Student: The target is the SIS domain of the HTH-type transcriptional regulator MurR from Shigella flexneri serotype 5b.

Target sequence: IIEVISKAPFIQITGLGGSALVGRDLSFKLMKIGYRVACEADTHVQATVSQALKKGDVQIAISYSGSKKEIVLCAEAARKQGATVIAITSLADSPLRRLAHFTLDTVSGETEWRSSSMSTRTAQNSVTDLLFVGLVQHQ

Starting minibinder: SRLADEIIEFIRSLKRTFGEDDPDLQAIKDEVEANEDDREVLSQAIRKIIRWLAKNGIVITFHEN

This is the structural model for those sequences.
Amino acid sequence: IIEVISKAPFIQITGLGGSALVGRDLSFKLMKIGYRVACEADTHVQATVSQALKKGDVQIAISYSGSKKEIVLCAEAARKQGATVIAITSLADSPLRRLAHFTLDTVSGETEWRSSSMSTRTAQNSVTDLLFVGLVQHQ
Amino acid sequence: SRLADEIIEFIRSLKRTFGEDDPDLQAIKDEVEANEDDREVLSQAIRKIIRWLAKNGIVITFHEN
């Protein structure tokens, strides 16, 4: 995964709700180390950017369920344009998981957290922070 | 080094989320701070964080389709 991202001329990050917040955090970190990144909150803008991707570009899609229609549509568009799709998602089978070239799976123990939304965001942040540290290491 | 700085920041974020008194996270942070330019130490710190996450209920796995 690190090598694919490091070679991408352009990176799009997609996500909704809490996943959009995770995506914005990652986008800022990546921009700080020199990557060209888009992370838009508006789903119509996300779809527009996805349709403009090119071969060699990377889409990082953040969706725990992998079933959010807006995120799936962006991944489909990215695939149609020849971009590489990396999903940050759960282990459950999903449309996003099947569209992705690579997945980073998160599993969180519900017994230690009260809200699945809070638990999900914590896991996603751990993945994106780990990914960022890995990219810094690669440089 | 930049890598050391970012590992330390990752640990700080984990401490804010899981509890500031975790001795395992503190030990990793101390080792990184003491060895900021030793790439082997920094690589091991990343691996220790991954294991710590799994121990604390966050398992990260990778799949290629």
């Amino acid at each position: 995964i690190i090598e694919v991202i490091s070679k991408a001329p352009f990176i799009q990050i997609t996500g909704l709700g809490g996943s959009a917040l995770v995506g914005r955090d990652l986008s800022f970190k990546l921009m700080k180390i020199g990557y060209r990144v888009a992370c838009e909150a508006d789903t119509h803008v996300q779809a527009t950017v996805s349709q403009a991707l090119k071969k060699g570009d990377v889409q990082i899609a953040i969706s725990y369920s992998g079933s959010k229609k807006e995120i799936v549509l962006c991944a489909e568009a990215a695939r149609k344009q020849g971009a590489t799709v990396i999903a940050i998602t759960s282990l459950a089978d999903s449309p996003l998981r099947r569209l992705a070239h690579f997945t980073l799976d998160t599993v969180s123990g519900e017994t230690e957290w009260r809200s699945s939304s809070m638990s999900t965001r914590t896991a996603q942040n751990s993945v994106t922070d780990l990914l960022f540290v890995g990219l810094v290491q690669h440089q | 080094s930049r890598l050391a700085d970012e590992i330390i920041e990752f640990i700080r974020s984990l401490k804010r989320t899981f509890g500031e008194d975790d001795p395992d996270l503190q030990a990793i942070k101390d080792e990184v701070e003491a060895n900021e330019d030793d790439r082997e130490v920094l690589s091991q710190a990343i691996r220790k964080i991954i294991r710590w996450l799994a121990k604390n209920g966050i398992v990260i796995t990778f799949h290629e389709n």

All structures and binding outcomes here are computed predictions, not measurements.

Tell me whether the binder mutations I50L, V59A and I60A affect binding.

Tutor: They seem to: predicted binding weakens. In the starting binder, I50 on helix 3 rests against target L130, while on the strand V59 pairs its backbone with target V107 and I60 touches target V127. The mutant has no reliable pose. Alanine may offer too little hydrophobic surface and favor a strand less, but the mutations cannot be separated. The start remains the parent sequence.

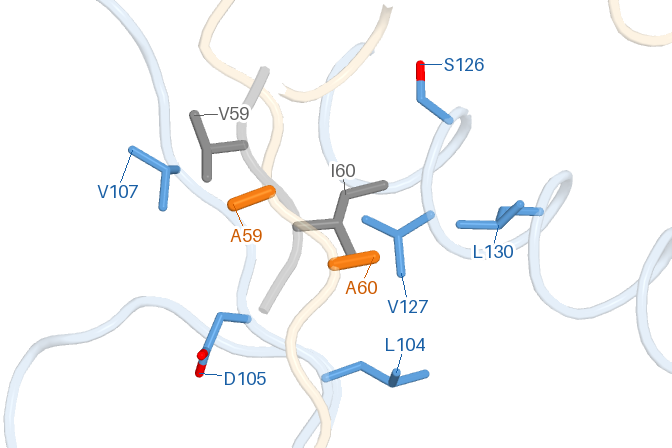
V59A and I60A near target V107, V127 and L130, with old side chains gray, new ones orange and target residues blue. These views use one predicted model apiece and draw its polar contacts as dashes; some don't hold up in repeat predictions, and the text doesn't count them.

Student: Judge the L3R, E6A, F10M mutant: does binding drop?

Tutor: No, it is predicted to climb. All three sit on helix 1. R3 keeps leucine's contacts with target V136 and Q137 and adds hydrogen bonds to target Q137 and Q139. A6 still meets target F132 and V136, and flexible M10 takes over phenylalanine's place against target D129, L130 and V133. The added bonds plausibly help, though no mutation earns sole credit. This becomes the parent sequence.

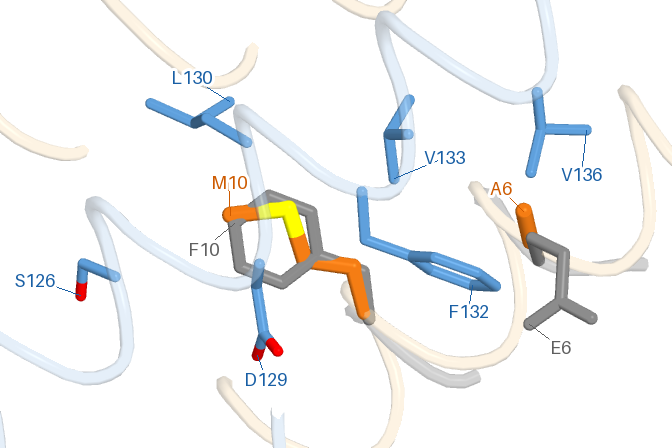
F10M and E6A beside target D129, L130, F132, V133 and V136.

Student: Following R3E, L14Y, I58V and V59S, how does the binder compare with the parent sequence?

Tutor: It is predicted to bind far worse, and no dependable pose emerges. Glutamate may fail to reproduce R3's hydrogen bonds, and tyrosine adds bulk where L14 grazes target S126. On the strand, I58V shortens a side chain lying against target T122 and A123, while V59S removes a good strand former.

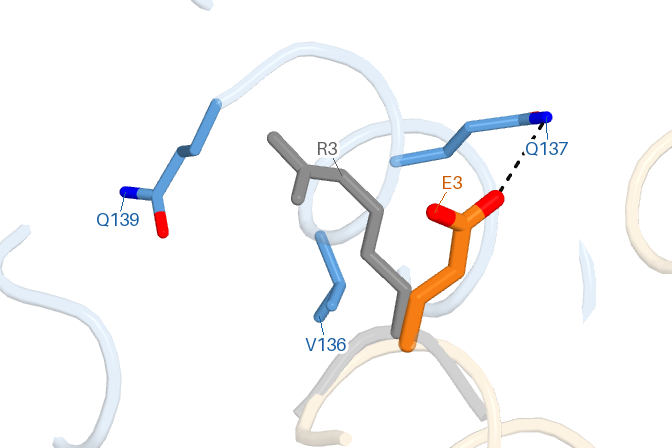
R3E near target V136, Q137 and Q139.

Student: Before I order I7D, F18E, I46K and H63Q together, do they hurt binding?

Tutor: Yes, predicted binding suffers badly. In the parent sequence, I7 and I46 face target V133 and Q137, F18 touches target T122, and H63 pairs with the backbone of target T103. The mutant's placement is uncertain, but three hydrophobic side chains become charged, and burying charges is usually costly.

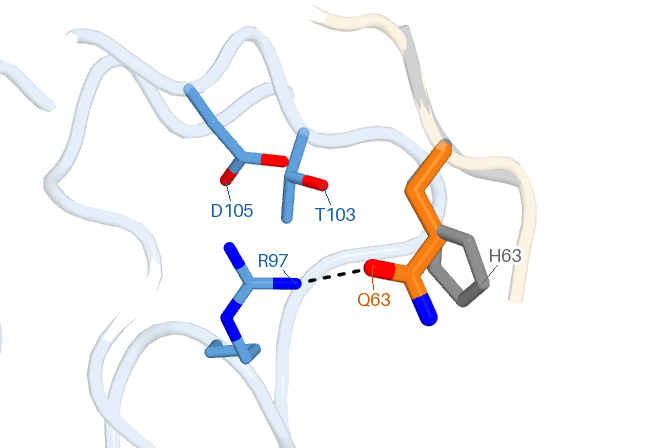
H63Q near target R97, T103 and D105.

Student: I only have budget for mutants that improve binding. Does R39A with F62L, E64W and N65I qualify?

Tutor: It doesn't; computed binding falls sharply. Beforehand, R39 just brushes target Q137, F62 and E64 lie against target F102, and N65 hydrogen-bonds to target R97, A100 and H101. Remodeling the binder's tail may disturb that anchorage, but there is no trustworthy pose to confirm it.

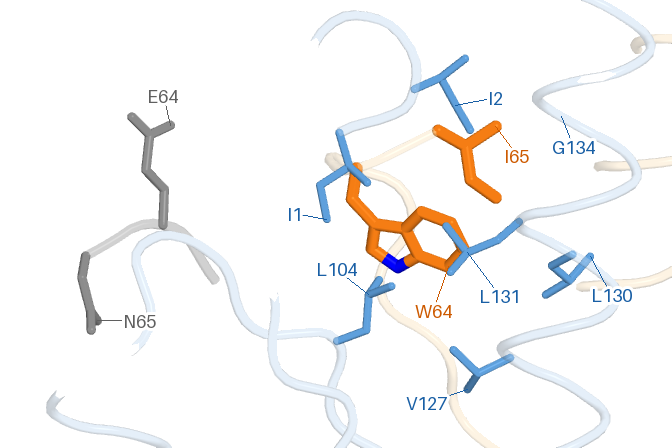
E64W and N65I, with the mutant laid onto the earlier design's pose and target residues including I1, L104, V127 and L130 drawn.

Student: How do R3E, M10I and L14R change affinity?

Tutor: They probably lower it greatly, according to the prediction. R14 gains a salt bridge with target D129 and a hydrogen bond to target N125. However, E3 keeps target Q137 while losing V136 and Q139, I10 no longer reaches target L130, and binder A6 loses target V136. The new polar contacts apparently cannot repay these losses along helix 1.

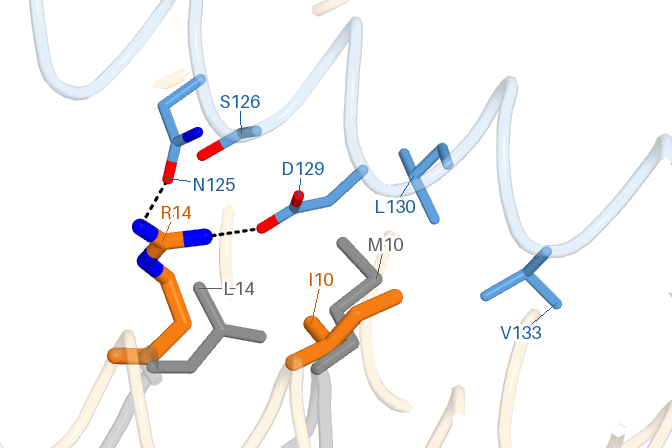
M10I and L14R beside target N125, D129, L130 and V133.

Student: Do I7L, N56E and T61H affect how the binder binds?

Tutor: They seem to: modelled binding weakens. L7 sits more fully against target V133, and binder position 56 has no steady contact either way. H61 preserves the backbone pairing with target D105 and leans on that residue, but threonine's additional hydrogen bond disappears. Binder I60 also loses target S126. Either loss could contribute.

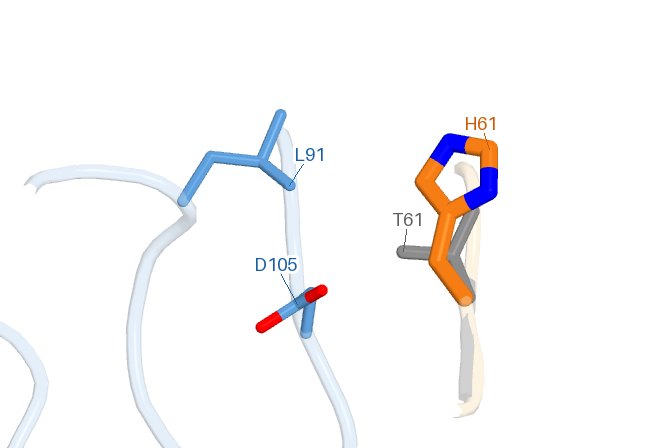
T61H near target L91 and D105.

Student: Judge R39M with N56P and V59D: does binding drop?

Tutor: Yes, it drops steeply in the prediction, leaving no convincing pose. R39 and N56 have little or no target contact in the parent sequence, whereas V59 pairs with target V107. The cause may be structural, since proline can distort helix 3 and aspartate is a poor strand former.

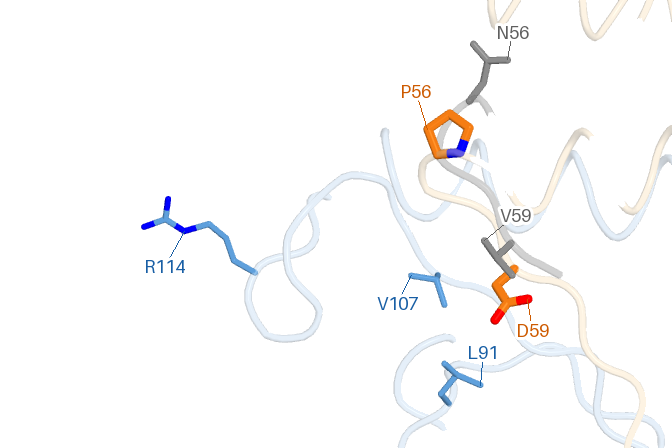
V59D and N56P with target L91, V107 and R114.

Student: After R2E, R3V and I7W, how does binding compare with the parent sequence?

Tutor: It is expected to be worse. E2 settles against target I33 and V136, and W7 touches target V133 and hydrogen-bonds to Q137. V3 retains arginine's packing but none of its hydrogen bonds. Helix 3 also changes its grip, perhaps to accommodate tryptophan: binder I46 and I50 lose their contacts, while binder L42 and I49 pick up target Q137 and L130.

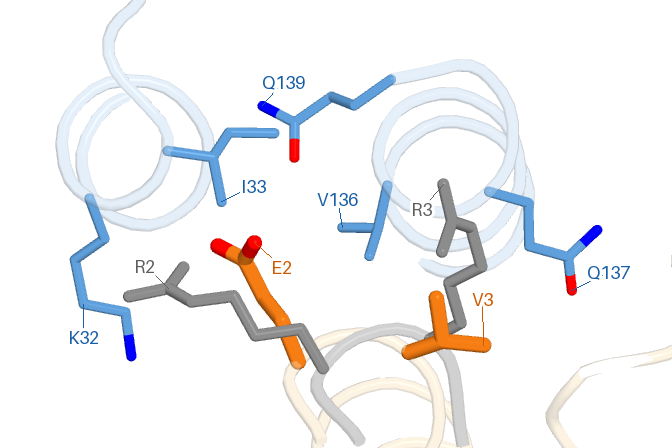
R3V and R2E near target I33, V136, Q137 and Q139.

Student: Before L14Y, R39Q and N56D go on the order sheet, do they hurt binding?

Tutor: Yes, severely, by prediction. The original residues at most skim the target, L14 at S126 and R39 at Q137, and the mutant cannot be placed reliably, so contacts don't explain it. Tyrosine might crowd the interface or the binder's own core.

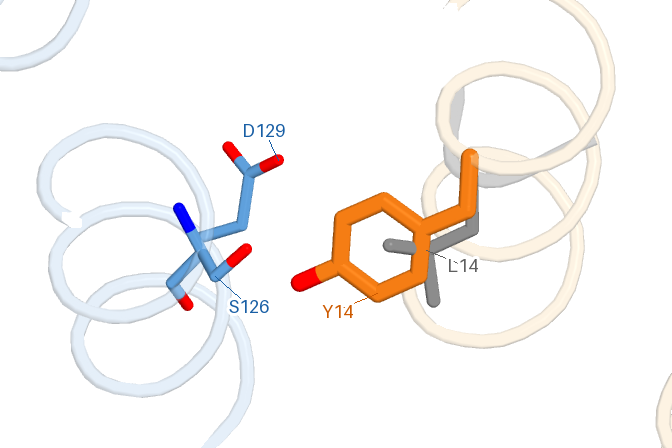
L14Y near target S126 and D129.

Student: If I pay only for improved binding, does R2G with R3A and I58W qualify?

Tutor: It doesn't; predicted binding goes far down, with no settled pose. Glycine may loosen the start of helix 1, and alanine cannot make R3's side-chain bonds to the backbone of target Q137 and Q139. Tryptophan may also be too large for I58's place against target T122 and A123.

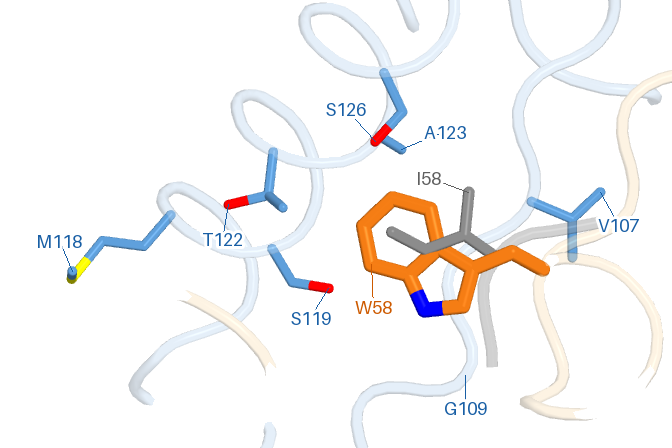
I58W among target V107, T122, A123 and S126.

Student: How do I49L, I50K and N65I change affinity?

Tutor: They probably lower it, judging by the model. L49 gives up a faint contact with target L130, which K50 still touches. I65 keeps the backbone pairing with target H101 but loses asparagine's packing and its hydrogen bonds to the backbone of target R97 and A100. That suggests a polar side chain suits this end of the binder.

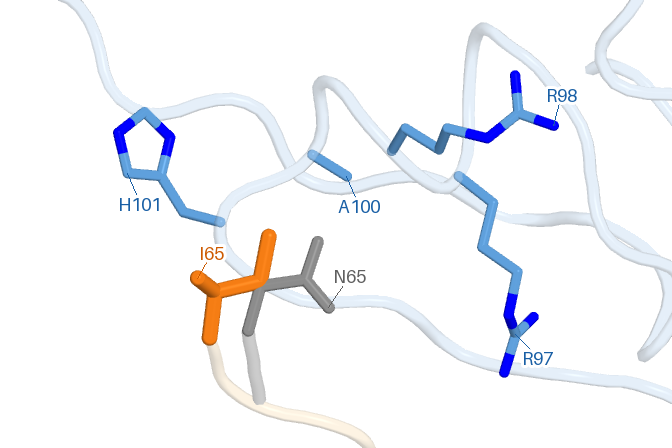
N65I near target R97, A100 and H101.

Student: Tell me whether R2M, K48M, I50E and V59I affect binding.

Tutor: They seem to: predicted binding improves. M2 rests on target V136, which arginine only grazes, and I59 maintains the pairing with target V107. E50 still touches target L130, presumably through its nonpolar stem, while M48 has no steady target contact. Better hydrophobic packing at position 2 is one possible reason, though it isn't isolated. All four enter the parent sequence.

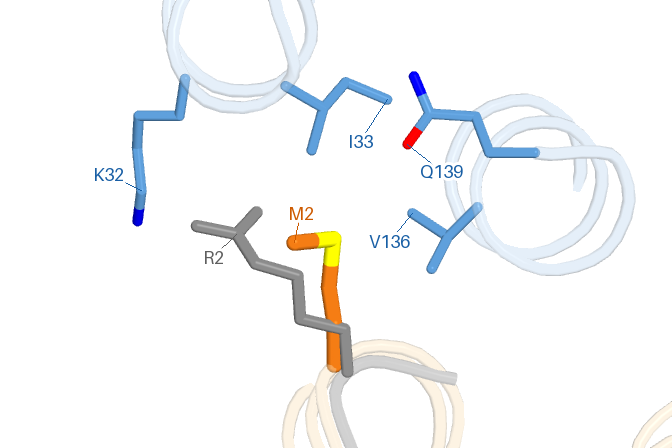
R2M near target K32, I33, V136 and Q139.

Student: Judge the M10Y, I58Q, I59A, T61N mutant: does binding fall?

Tutor: Yes, computed binding falls a long way, and the pose becomes uncertain. Tyrosine puts a rigid polar ring where M10 fits against target D129, L130 and V133. The other mutations strip three beta-branched residues from the strand, which may undermine its pairing with target D105 and V107.

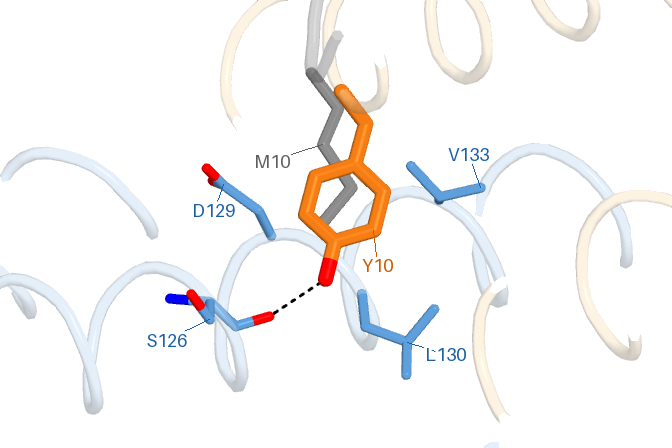
M10Y beside target S126, D129, L130 and V133.

Student: Following E31F, E36P and F62A, how does the binder compare with the parent sequence?

Tutor: It is predicted to bind better. Binder positions 31, on helix 2, and 36, in a loop, have no steady target contact before or after. F62 nestles against target I1, F102 and L104, whereas A62 only skims that region, and binder N65 loses its packing against target A100. The contacts don't explain the gain; an effect on the binder's fold is conceivable. This mutant becomes the parent sequence.

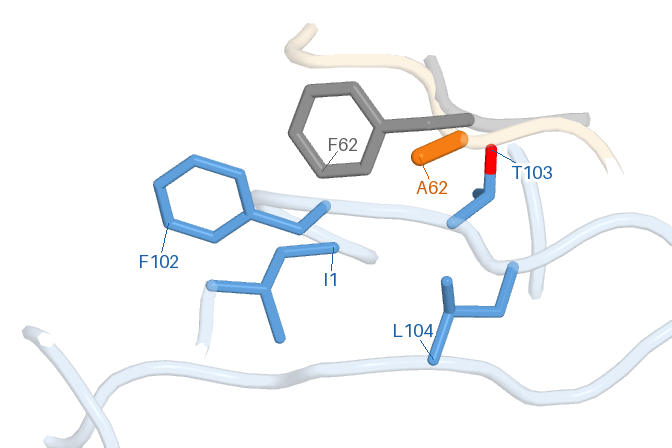
F62A near target I1, F102, T103 and L104.

Student: Before I order M2R, R3L and I59P, tell me: do they hurt binding?

Tutor: Yes, modelled binding suffers. R2 keeps target V136 and adds a hydrogen bond to Q139, but L3 loses the bonds R3 makes. P59 touches target V107 without pairing with its backbone, as proline has no amide hydrogen to donate. Gains elsewhere, including a bond from binder S43 to target Q137, apparently don't compensate.

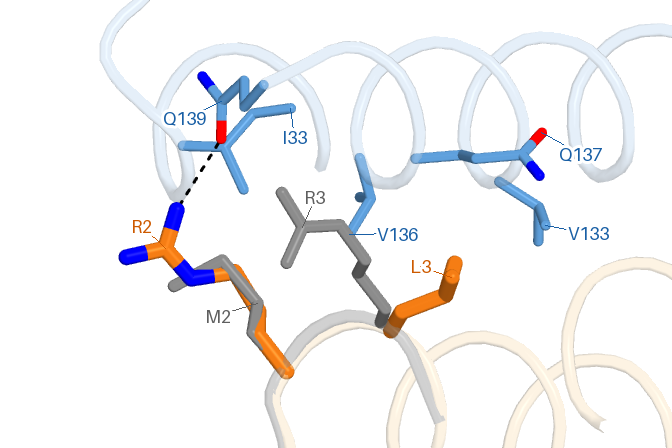
R3L and M2R near target V136, Q137 and Q139.

Student: My budget covers only improved binding. Does T17V with P23R and D37Y qualify?

Tutor: It qualifies; predicted binding goes up. V17, like threonine, only brushes target T122. Binder positions 23, on helix 2, and 37, in a loop, make no steady target contact with either side chain. The contacts leave this gain unexplained, and all three mutations are carried forward.

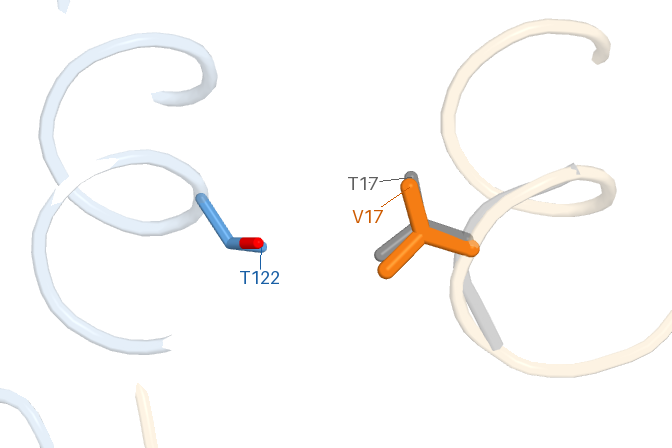
T17V near target T122.

Student: Which design is best overall?

Tutor: That last mutant, which is predicted to bind far better than the start and has a confidently modelled interface. It carries R2M, L3R, E6A, F10M, T17V, P23R, E31F, E36P, D37Y, K48M, I50E, V59I and F62A.

Final sequence: SMRADAIIEMIRSLKRVFGEDDRDLQAIKDFVEANPYDREVLSQAIRMIERWLAKNGIIITAHEN

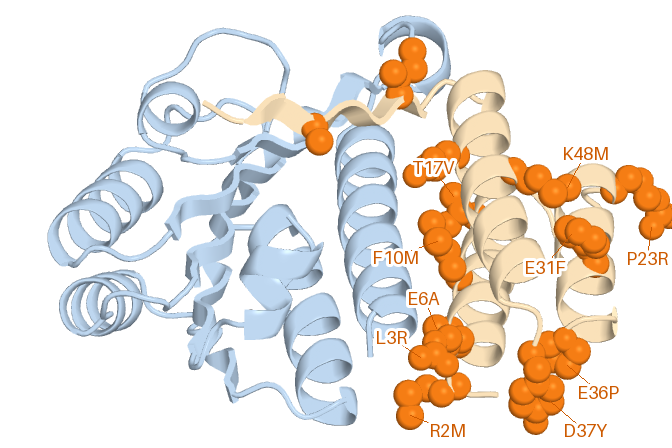
The whole final complex, with the target pale blue, the binder pale orange and side chains that differ from the start as orange spheres.

Student: What does this target want from a binder?

Tutor: The predictions favor a mostly hydrophobic face covering the target helix from T122 to Q137. Binder M2 and A6 meet target V136, binder I7, M10 and I46 gather around target V133, and binder F18, L53, I58 and I60 cover the stretch from target T122 to V127. Charge fits in particular places: binder R3 hydrogen-bonds to target Q137 and Q139, and binder E50 is tolerated beside target L130.

They also favor a strand whose backbone pairs with target V107, D105 and T103 through binder positions 59, 61 and 63. Valine or isoleucine suits 59, while binder T61, H63 and N65 supply additional hydrogen bonds. An aromatic ring at 62 is dispensable.

The predictions disfavor mutants that replace binder R3, I58 or N65, enlarge L14, put charges at 7, 18 and 46, or place alanine, serine, aspartate or proline at 59. Every mutant altering binder R39 or N56 also fares worse. Since the mutations always come in groups, each of these preferences is an inference.